# Editing a nanobody against a sulfur carrier protein

The target was the molybdopterin synthase sulfur carrier subunit from Erythrobacteraceae.

Target sequence: MKQGIRIVYLGRLAEVAGKPESEIGSSFGELDWPDILAVLDNHVADGLADAVRDERVKVALNGAVLADRESLVARNGDEVAFLPPVSGG

Starting nanobody, numbered sequentially along the chain: QGQLVESGGGLVQPGGSLRLSCADAGSRRRFSFMAWYRQAPGKERELVARIIGNGLIIYADFVKGRFTISRDNAKSTLYLQMNSLKPEDTAMYYCARMEYTSSGTLKYWGQGTRVTVSA

Predicted complex (target, then binder):
């Protein structure tokens, strides 16, 4: 069994995803930002990749918020969390 | 930037097999999201199979285990092994590369390779 990448959806993103988290198996050992978007679009839920594309959504890798989410590289055993913008209303 | 070049199409009898290839020359990404689509005359282009990296695969329901998508990363080549071919599989088959970006998804298409299944 290959340890996968855990994806966590916070706030309204969990509603868009239809669940609070997913696990993605990966035999090549790492996924970058475009790979993650592709997985969200093809294996999780319609509209999720677009929701995450909102530039106000933050990405945390193993608990550390990335300054540049486009630099994301997740490996088997990592956790990626999507944090929606603070609700204004 | 590269070009997608499909090959391997042809005329085959029902029950036969073909292996389609798609060369993705010049791609700068280590992996791309890639897929096979098909379009029969008068019909909309439809997904056959998708692959992300070397392990995340989706098949259309009509495939029913007859086709297998695979990728050879060393050769930057995508394959579609088609077995138990039926006349309804007759179509132009297209390789597609998708690029997922923060602003949207870009789709790039090959020229297609024709598959004809007839008695």
């Amino acid at each position: 069994m290959k340890q996968g990448i855990r994806i966590v959806y916070l706030g309204r993103l969990a509603e868009v995803a239809g669940k609070p988290e997913s696990e993605i198996g990966s035999s090549f050992g790492e996924l970058d930002w475009p790979d993650i978007l592709a997985v969200l679009d093809n294996h999780v839920a319609d509209g999720l990749a677009d929701a995450v594309r909102d530039e106000r959504v933050k990405v945390a890798l193993n608990g550390a918020v990335l300054a540049d989410r486009e630099s994301l590289v997740a490996r088997n055993g990592d956790e990626v969390a999507f944090l929606p913008p603070v609700s204004g209303g | 930037q590269g070009q997608l070049v499909e090959s391997g199409g042809g005329l085959v009898q029902p029950g036969g097999s073909l292996r389609l290839s798609c060369a993705d020359a010049g791609s700068r990404r280590r992996f791309s999201f890639m897929a096979w689509y098909r379009q029969a005359p008068g019909k909309e282009r439809e997904l056959v199979a998708r692959i992300i990296g070397n392990g995340l695969i989706i098949y259309a329901d009509f495939v029913k285990g007859r086709f297998t998508i695979s990728r050879d990363n060393a050769k930057s080549t995508l394959y579609l092994q088609m077995n138990s071919l039926k006349p309804e599989d007759t179509a132009m088959y297209y390789c597609a590369r998708m690029e997922y970006t923060s602003s949207g998804t870009l789709k790039y298409w090959g020229q297609g390779t024709r598959v004809t299944v007839s008695a």

All structures and outcomes here were predicted by computation, and none was measured in an assay.

## 1. Mutant at position 56

Binder Leu56, in CDR2, was changed to Glu. The starting design had no reliable placement on the target, so its contacts were unknown. Carrying this edit, the binder was predicted to attach less firmly. The mutant could not be placed either, leaving the result unexplained, and the start remained the parent sequence.

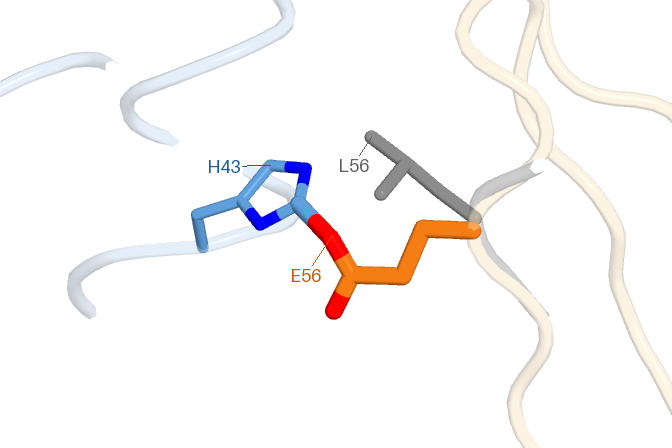
Leu56 to Glu near target His43, with the old binder overlaid on the new pose (old side chain gray, new orange, target blue). In every panel, a dashed line is a polar contact in that particular model; the text follows the consensus of the predictions, so the two can differ.

## 2. Mutant at positions 55 and 101

The binder edits were Gly55 to Asp in CDR2 and Thr101 to Ser in CDR3, neither position having known contacts. Against the parent sequence, the pair was predicted to make a better binder, and both were kept. A defined pose emerged, with Asp55 against target Ser27 and a backbone hydrogen bond joining Ser101 to target Arg53. Either edit could have been responsible.

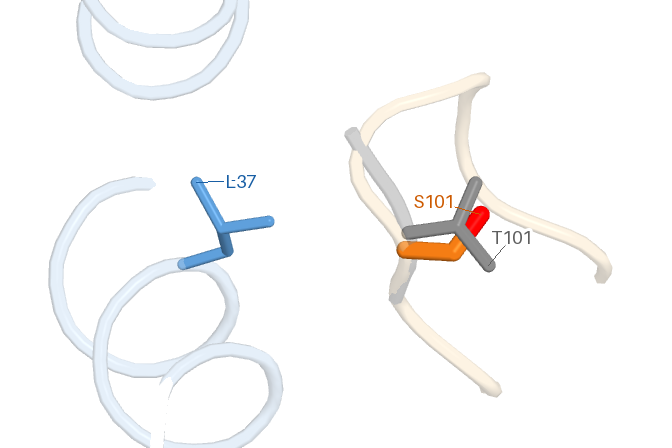
Thr101 to Ser beside target Leu37.

## 3. Mutant at positions 50, 98, 100 and 101

This mutant combined Arg50 to His, Met98 to Leu, Tyr100 to Arg and Ser101 to Glu. Arg50 had rested on target Asn42, Met98 had no stable partner, and Ser101 had bonded to target Arg53. Tyr100 had lain along target helix residues Pro34, Leu37, Ala38 and Asp41, hydrogen bonding to Asp41 and Asn42.

Due to these edits, the modeled interaction was severely undermined, and they were dropped. No dependable pose remained. Losing the tyrosine's broad contact was a plausible cause, though it was not tested separately.

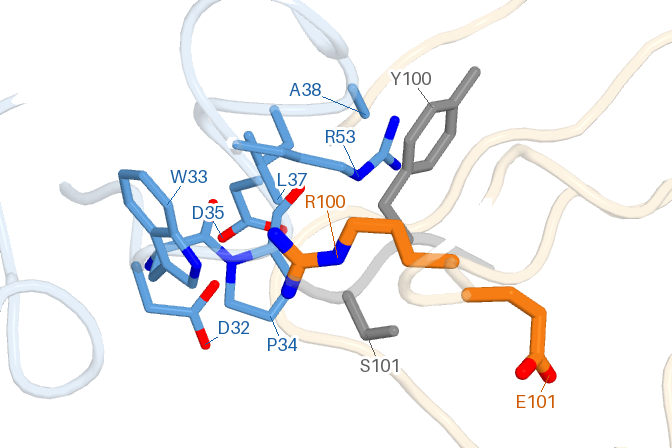
Tyr100 to Arg and Ser101 to Glu, overlaid on the parent pose near target Pro34, Leu37, Ala38 and Arg53.

## 4. Mutant at position 53

Binder Gly53, which had only grazed target Phe28, became Val. Modeling suggested that the binder gained affinity, and the edit was kept. Val53 packed against Phe28 in place of binder Ile52 and Leu56, while binder Arg30 gained a salt bridge to target Asp35. Valine probably helped by offering the aromatic ring a nonpolar surface that glycine lacked.

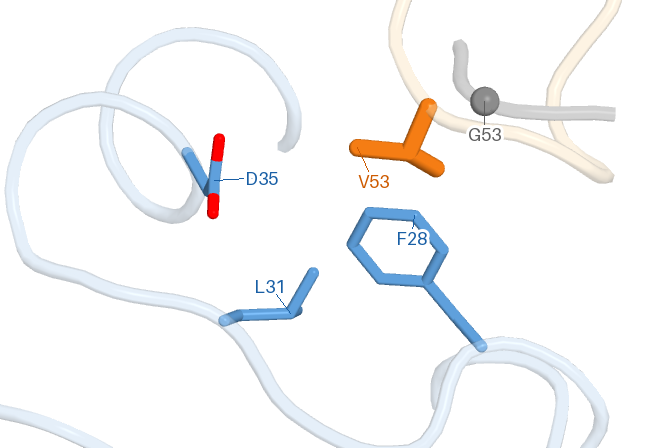
Gly53 to Val with target Phe28, Leu31 and Asp35.

## 5. Mutant at positions 31, 55, 56 and 102

The edits were Phe31 to Met, Asp55 to Leu, Leu56 to Ile and Ser102 to Asp. Phe31 and Asp55 had brushed target Phe28 and Ser27, respectively. Leu56 had rested on target Val39 and His43, and Ser102 had hydrogen bonded to target Trp33 and Glu70.

Here the edits kept predicted binding about steady, and the parent sequence stayed. Met31 had no lasting contact, Leu55 met target Gly25 and Ser27, and Ile56 kept leucine's partners. Asp102 retained the Trp33 bond and formed a salt bridge with target Arg69, but repulsion from nearby Glu70 may have offset that gain.

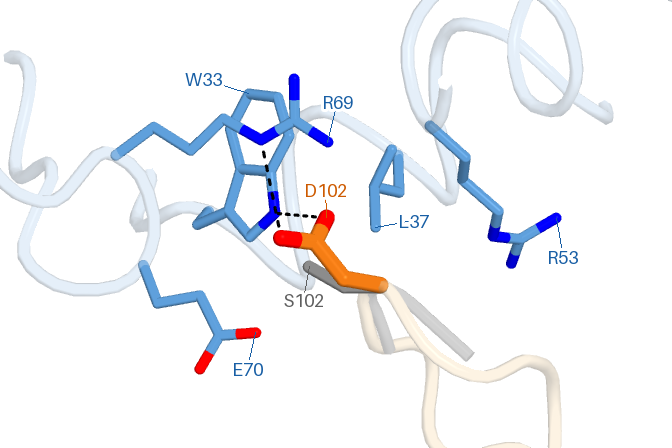
Ser102 to Asp among target Trp33, Arg69 and Glu70.

## 6. Mutant at positions 29, 30, 53 and 100

The binder received Arg29 to Val, Arg30 to Met, Val53 to Phe and Tyr100 to Glu. Both arginines had formed salt bridges with target Asp32 and Asp35, Val53 had met target Phe28, and Tyr100 had covered the target helix.

When these edits were applied, contact was predicted to weaken sharply, so none was kept. The binder could no longer be placed reliably. Removing positive charges and putting a carboxylate near target Asp41 probably suited this acidic surface poorly, though no single edit could be blamed.

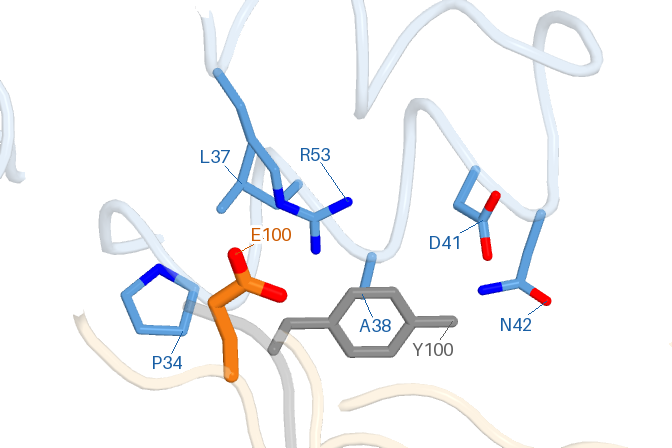
Tyr100 to Glu, overlaid on the parent pose near target Pro34, Leu37, Asp41 and Asn42.

## 7. Mutant at positions 32, 33, 54 and 103

The binder edits were Ser32 to Asn, Phe33 to Val, Asn54 to Gly and Ser103 to Arg. Ser32 had lacked a steady partner, Phe33 had leaned on target Ala38, Asn54 had met target Phe28, and Ser103 had grazed target Arg53.

Carrying these edits, the binder was expected to attach more firmly, and it became the parent sequence. None of the new residues made more than light contact, but binder Val53 shifted from Phe28 to target Leu31 and Asp35. The smaller residues at 33 and 54 may have let the loops settle differently.

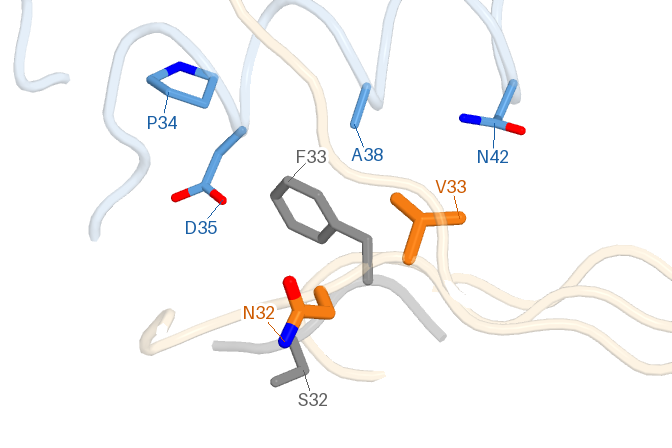
Phe33 to Val and Ser32 to Asn with target Pro34, Asp35, Ala38 and Asn42.

## 8. Mutant at positions 100 and 104

Tyr100 to Phe was paired with Gly104 to Asn. Tyr100 had packed along the helix and bonded to target Asp41 and Asn42, while Gly104 had made a backbone hydrogen bond to target Arg53.

Against the parent sequence, the pair was predicted to leave a far poorer binder and was discarded. Asn104 kept the backbone bond. Phe100 kept the packing but lost the hydrogen bonds, and binder Asp55 lost its bond to target Ser27. The missing tyrosine hydroxyl was the likeliest explanation, although the edits were not separated.

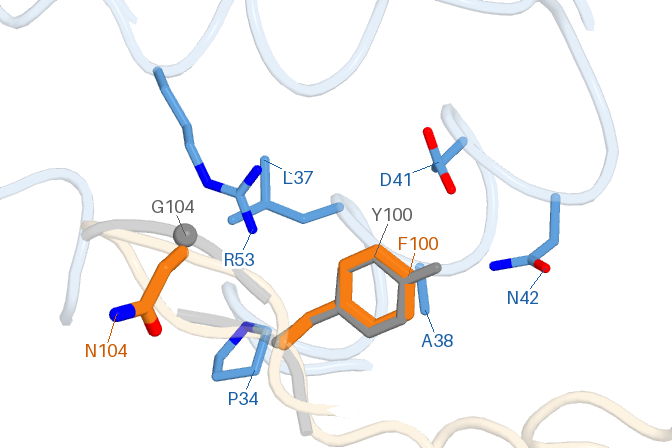
Tyr100 to Phe and Gly104 to Asn with target Asp41, Asn42 and Arg53.

## 9. Mutant at positions 30, 50, 54 and 102

This mutant carried Arg30 to Leu, Arg50 to His, Gly54 to Arg and Ser102 to Arg. Arg30 and Gly54 had skimmed target Glu30 and Phe28, respectively. Arg50 had hydrogen bonded to target Asn42, and Ser102 to target Trp33 and Glu70.

Due to these edits, the computed interaction was greatly undermined, and the parent sequence stood. No clear pose survived. Disrupted hydrogen bonds at 50 and 102, or crowding by the new arginines, could have contributed.

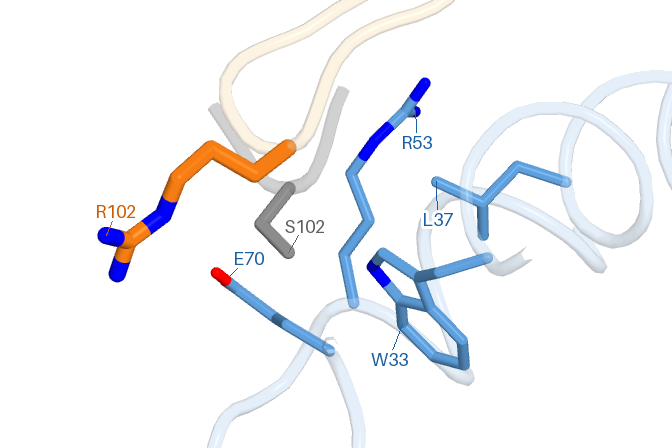
Ser102 to Arg with target Trp33, Leu37, Arg53 and Glu70.

## 10. Mutant at positions 30 and 102

Arg30 to Ser and Ser102 to Gly replaced, respectively, a light contact with target Glu30 and a hydrogen-bonding partner of target Trp33 and Glu70. Modeling suggested that the binder lost affinity, and the edits were dropped. Gly102 only brushed its neighbors, and binder Arg29 lost its salt bridge to target Asp32. Removing the hydroxyl at 102 plausibly loosened the interface, though the edit at 30 may also have mattered.

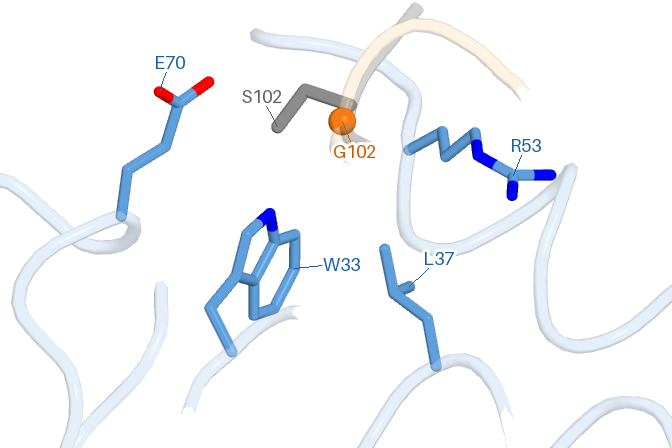
Ser102 to Gly with target Trp33, Leu37, Arg53 and Glu70.

## 11. Mutant at positions 57 and 104

The edits were Ile57 to Thr and Gly104 to Arg. Ile57 had made no regular contact, and Gly104 had bonded to target Arg53. Here the edits held predicted binding roughly steady and were not adopted. Arg104 preserved the backbone bond, which presumably needed no particular side chain. Binder Arg29 lost its salt bridges without evident net cost.

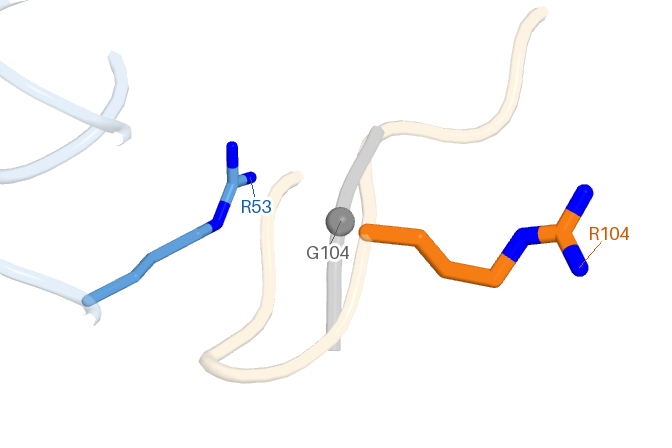
Gly104 to Arg beside target Arg53.

## 12. Mutant at position 30

Binder Arg30, still lightly touching target Glu30, became His. When this edit was applied, binding was expected to persist about unchanged, and the parent sequence stayed. His30 hydrogen bonded to target Asp35, but binder Arg29 lost contact with target Asp32 and Pro34, and binder Asp55 lost its bond to target Ser27. The gain and losses may have balanced.

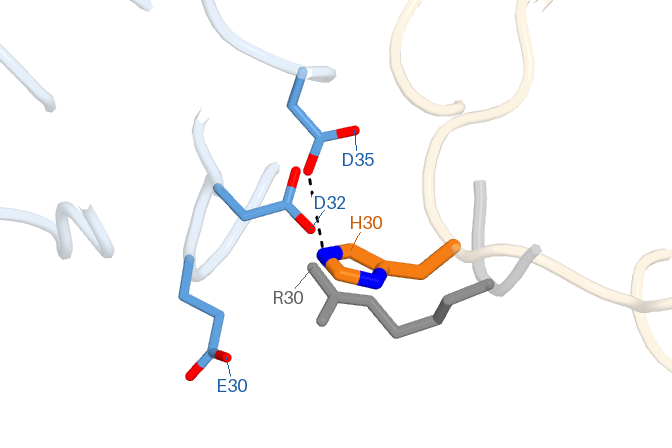
Arg30 to His near target Glu30, Asp32 and Asp35.

## 13. Mutant at positions 31 and 104

Phe31 to Arg accompanied Gly104 to Tyr. Phe31 had grazed target Asp35, and Gly104 had bonded to target Arg53. Carrying both edits, the binder was predicted to attach about as firmly, and neither was kept. Tyr104 retained the backbone bond, while Arg31 lay against target Phe28 and formed salt bridges with target Asp32 and Asp35. The contacts did not explain why this brought no benefit.

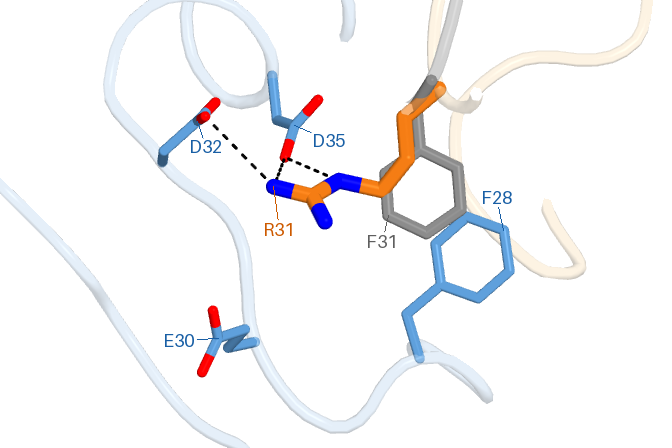
Phe31 to Arg with target Phe28, Asp32 and Asp35.

## 14. Mutant at positions 58 and 104

The edits were Ile58 to Asp and Gly104 to Arg. Ile58 had rested on target Asn42, and Gly104 had bonded to target Arg53. Against the parent sequence, the pair was predicted to give a better binder and was carried forward.

Asp58 only skimmed target Asn42 and His43, and Arg104 kept the backbone bond. Elsewhere, binder Asn32 settled against target Pro34 and Ala38 and hydrogen bonded to target Asp35. Since Arg104 had appeared in mutant 11 without a gain, position 58 seemed the likelier contributor, but neither edit was tested alone.

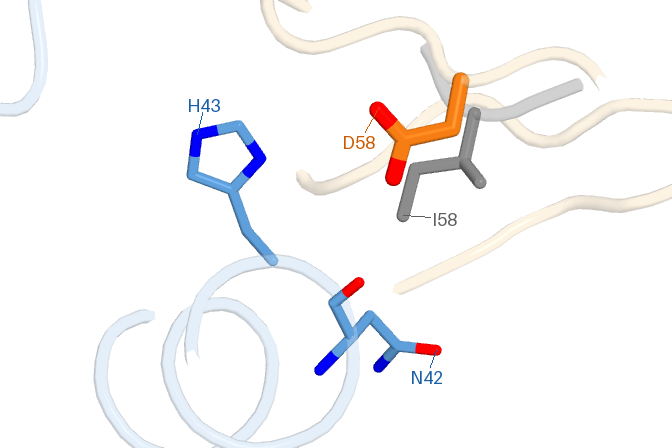
Ile58 to Asp beside target Asn42 and His43.

## 15. Mutant at positions 30, 32, 56 and 101

This mutant combined Arg30 to His, Asn32 to Val, Leu56 to Trp and Ser101 to Tyr. Arg30 had by now engaged target Phe28 and Asp35, and Asn32 had held target Pro34, Asp35 and Ala38. Leu56 had nestled against target Ile24, Val39 and His43, and Ser101 had bonded to target Arg53.

Due to these edits, the predicted interaction was badly undermined, and all were rejected. The pose became uncertain. Large rings at 56 and 101 may have crowded the interface, and valine could not supply the side-chain hydrogen bond of asparagine.

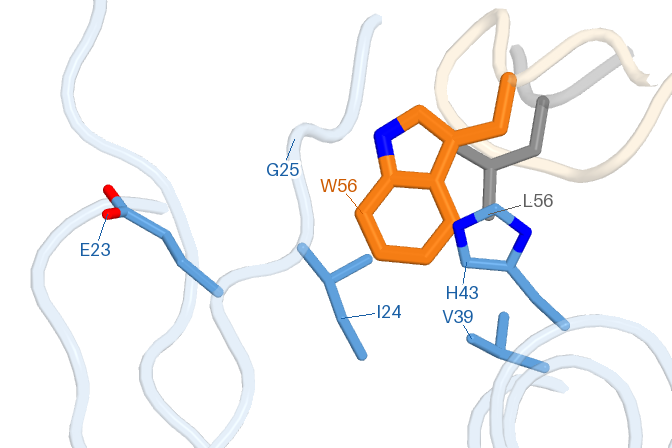
Leu56 to Trp, overlaid on the parent pose near target Ile24, Val39 and His43.

## 16. Mutant at positions 28, 31, 58 and 98

The binder edits were Arg28 to Thr, Phe31 to Pro, Asp58 to Asn and Met98 to Ile. Arg28 and Phe31 had lacked stable partners, Asp58 had brushed target Asn42 and His43, and Met98 had just reached Asn42.

Modeling suggested that the binder gained affinity, and all were kept. Asn58 retained the light contacts, the other new residues made no lasting ones, and binder Ser102 lost a backbone bond to target Arg53. The contacts did not account for the improvement.

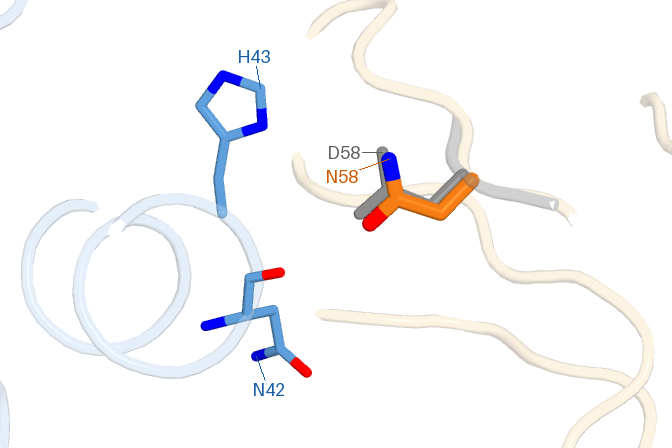
Asp58 to Asn beside target Asn42 and His43.

## What the target wanted from a binder

Mutant 16 was the best design overall, with a confidently modeled interface and far better predicted binding than the start. It accumulated the edits of mutants 2, 4, 7, 14 and 16.

Final sequence: QGQLVESGGGLVQPGGSLRLSCADAGSTRRPNVMAWYRQAPGKERELVARIIVGDLINYADFVKGRFTISRDNAKSTLYLQMNSLKPEDTAMYYCARIEYSSRRTLKYWGQGTRVTVSA

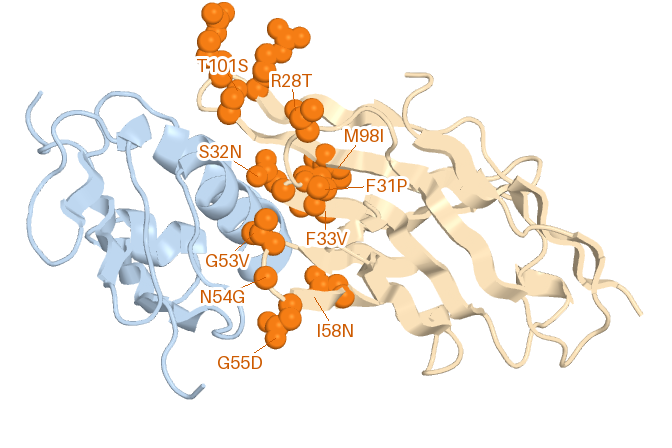
The whole final complex, with the target pale blue, the binder pale orange and side chains that differ from the start as orange spheres.

In CDR3, the predictions favored Tyr100, with a ring to cover the target helix and a hydroxyl to bond with target Asp41 and Asn42. They also favored small polar residues beside it: Ser101 near target Arg53, and Ser102 bonding to target Trp33 and Glu70. Binder Thr105 and the backbone at 104 also held Arg53, and position 104 accepted Gly, Arg or Tyr.

In CDR2, the favored design placed medium-sized nonpolar residues, Ile52, Val53 and Leu56, around target Val39. Binder Arg50 and Asp55 flanked them, hydrogen bonding to target Asn42 and Ser27. In CDR1, Arg29, Arg30 and Asn32 complemented the acidic patch at target Asp32 and Asp35, although a mutant adding arginine at 31 brought no predicted gain.

The predictions disfavored Glu at binder position 56. They also disfavored mutants that replaced Tyr100 or Arg50, put Gly or Arg at 102, or introduced large rings at 53, 56 or 101, though these warnings rested on combined edits and were less certain for any one position.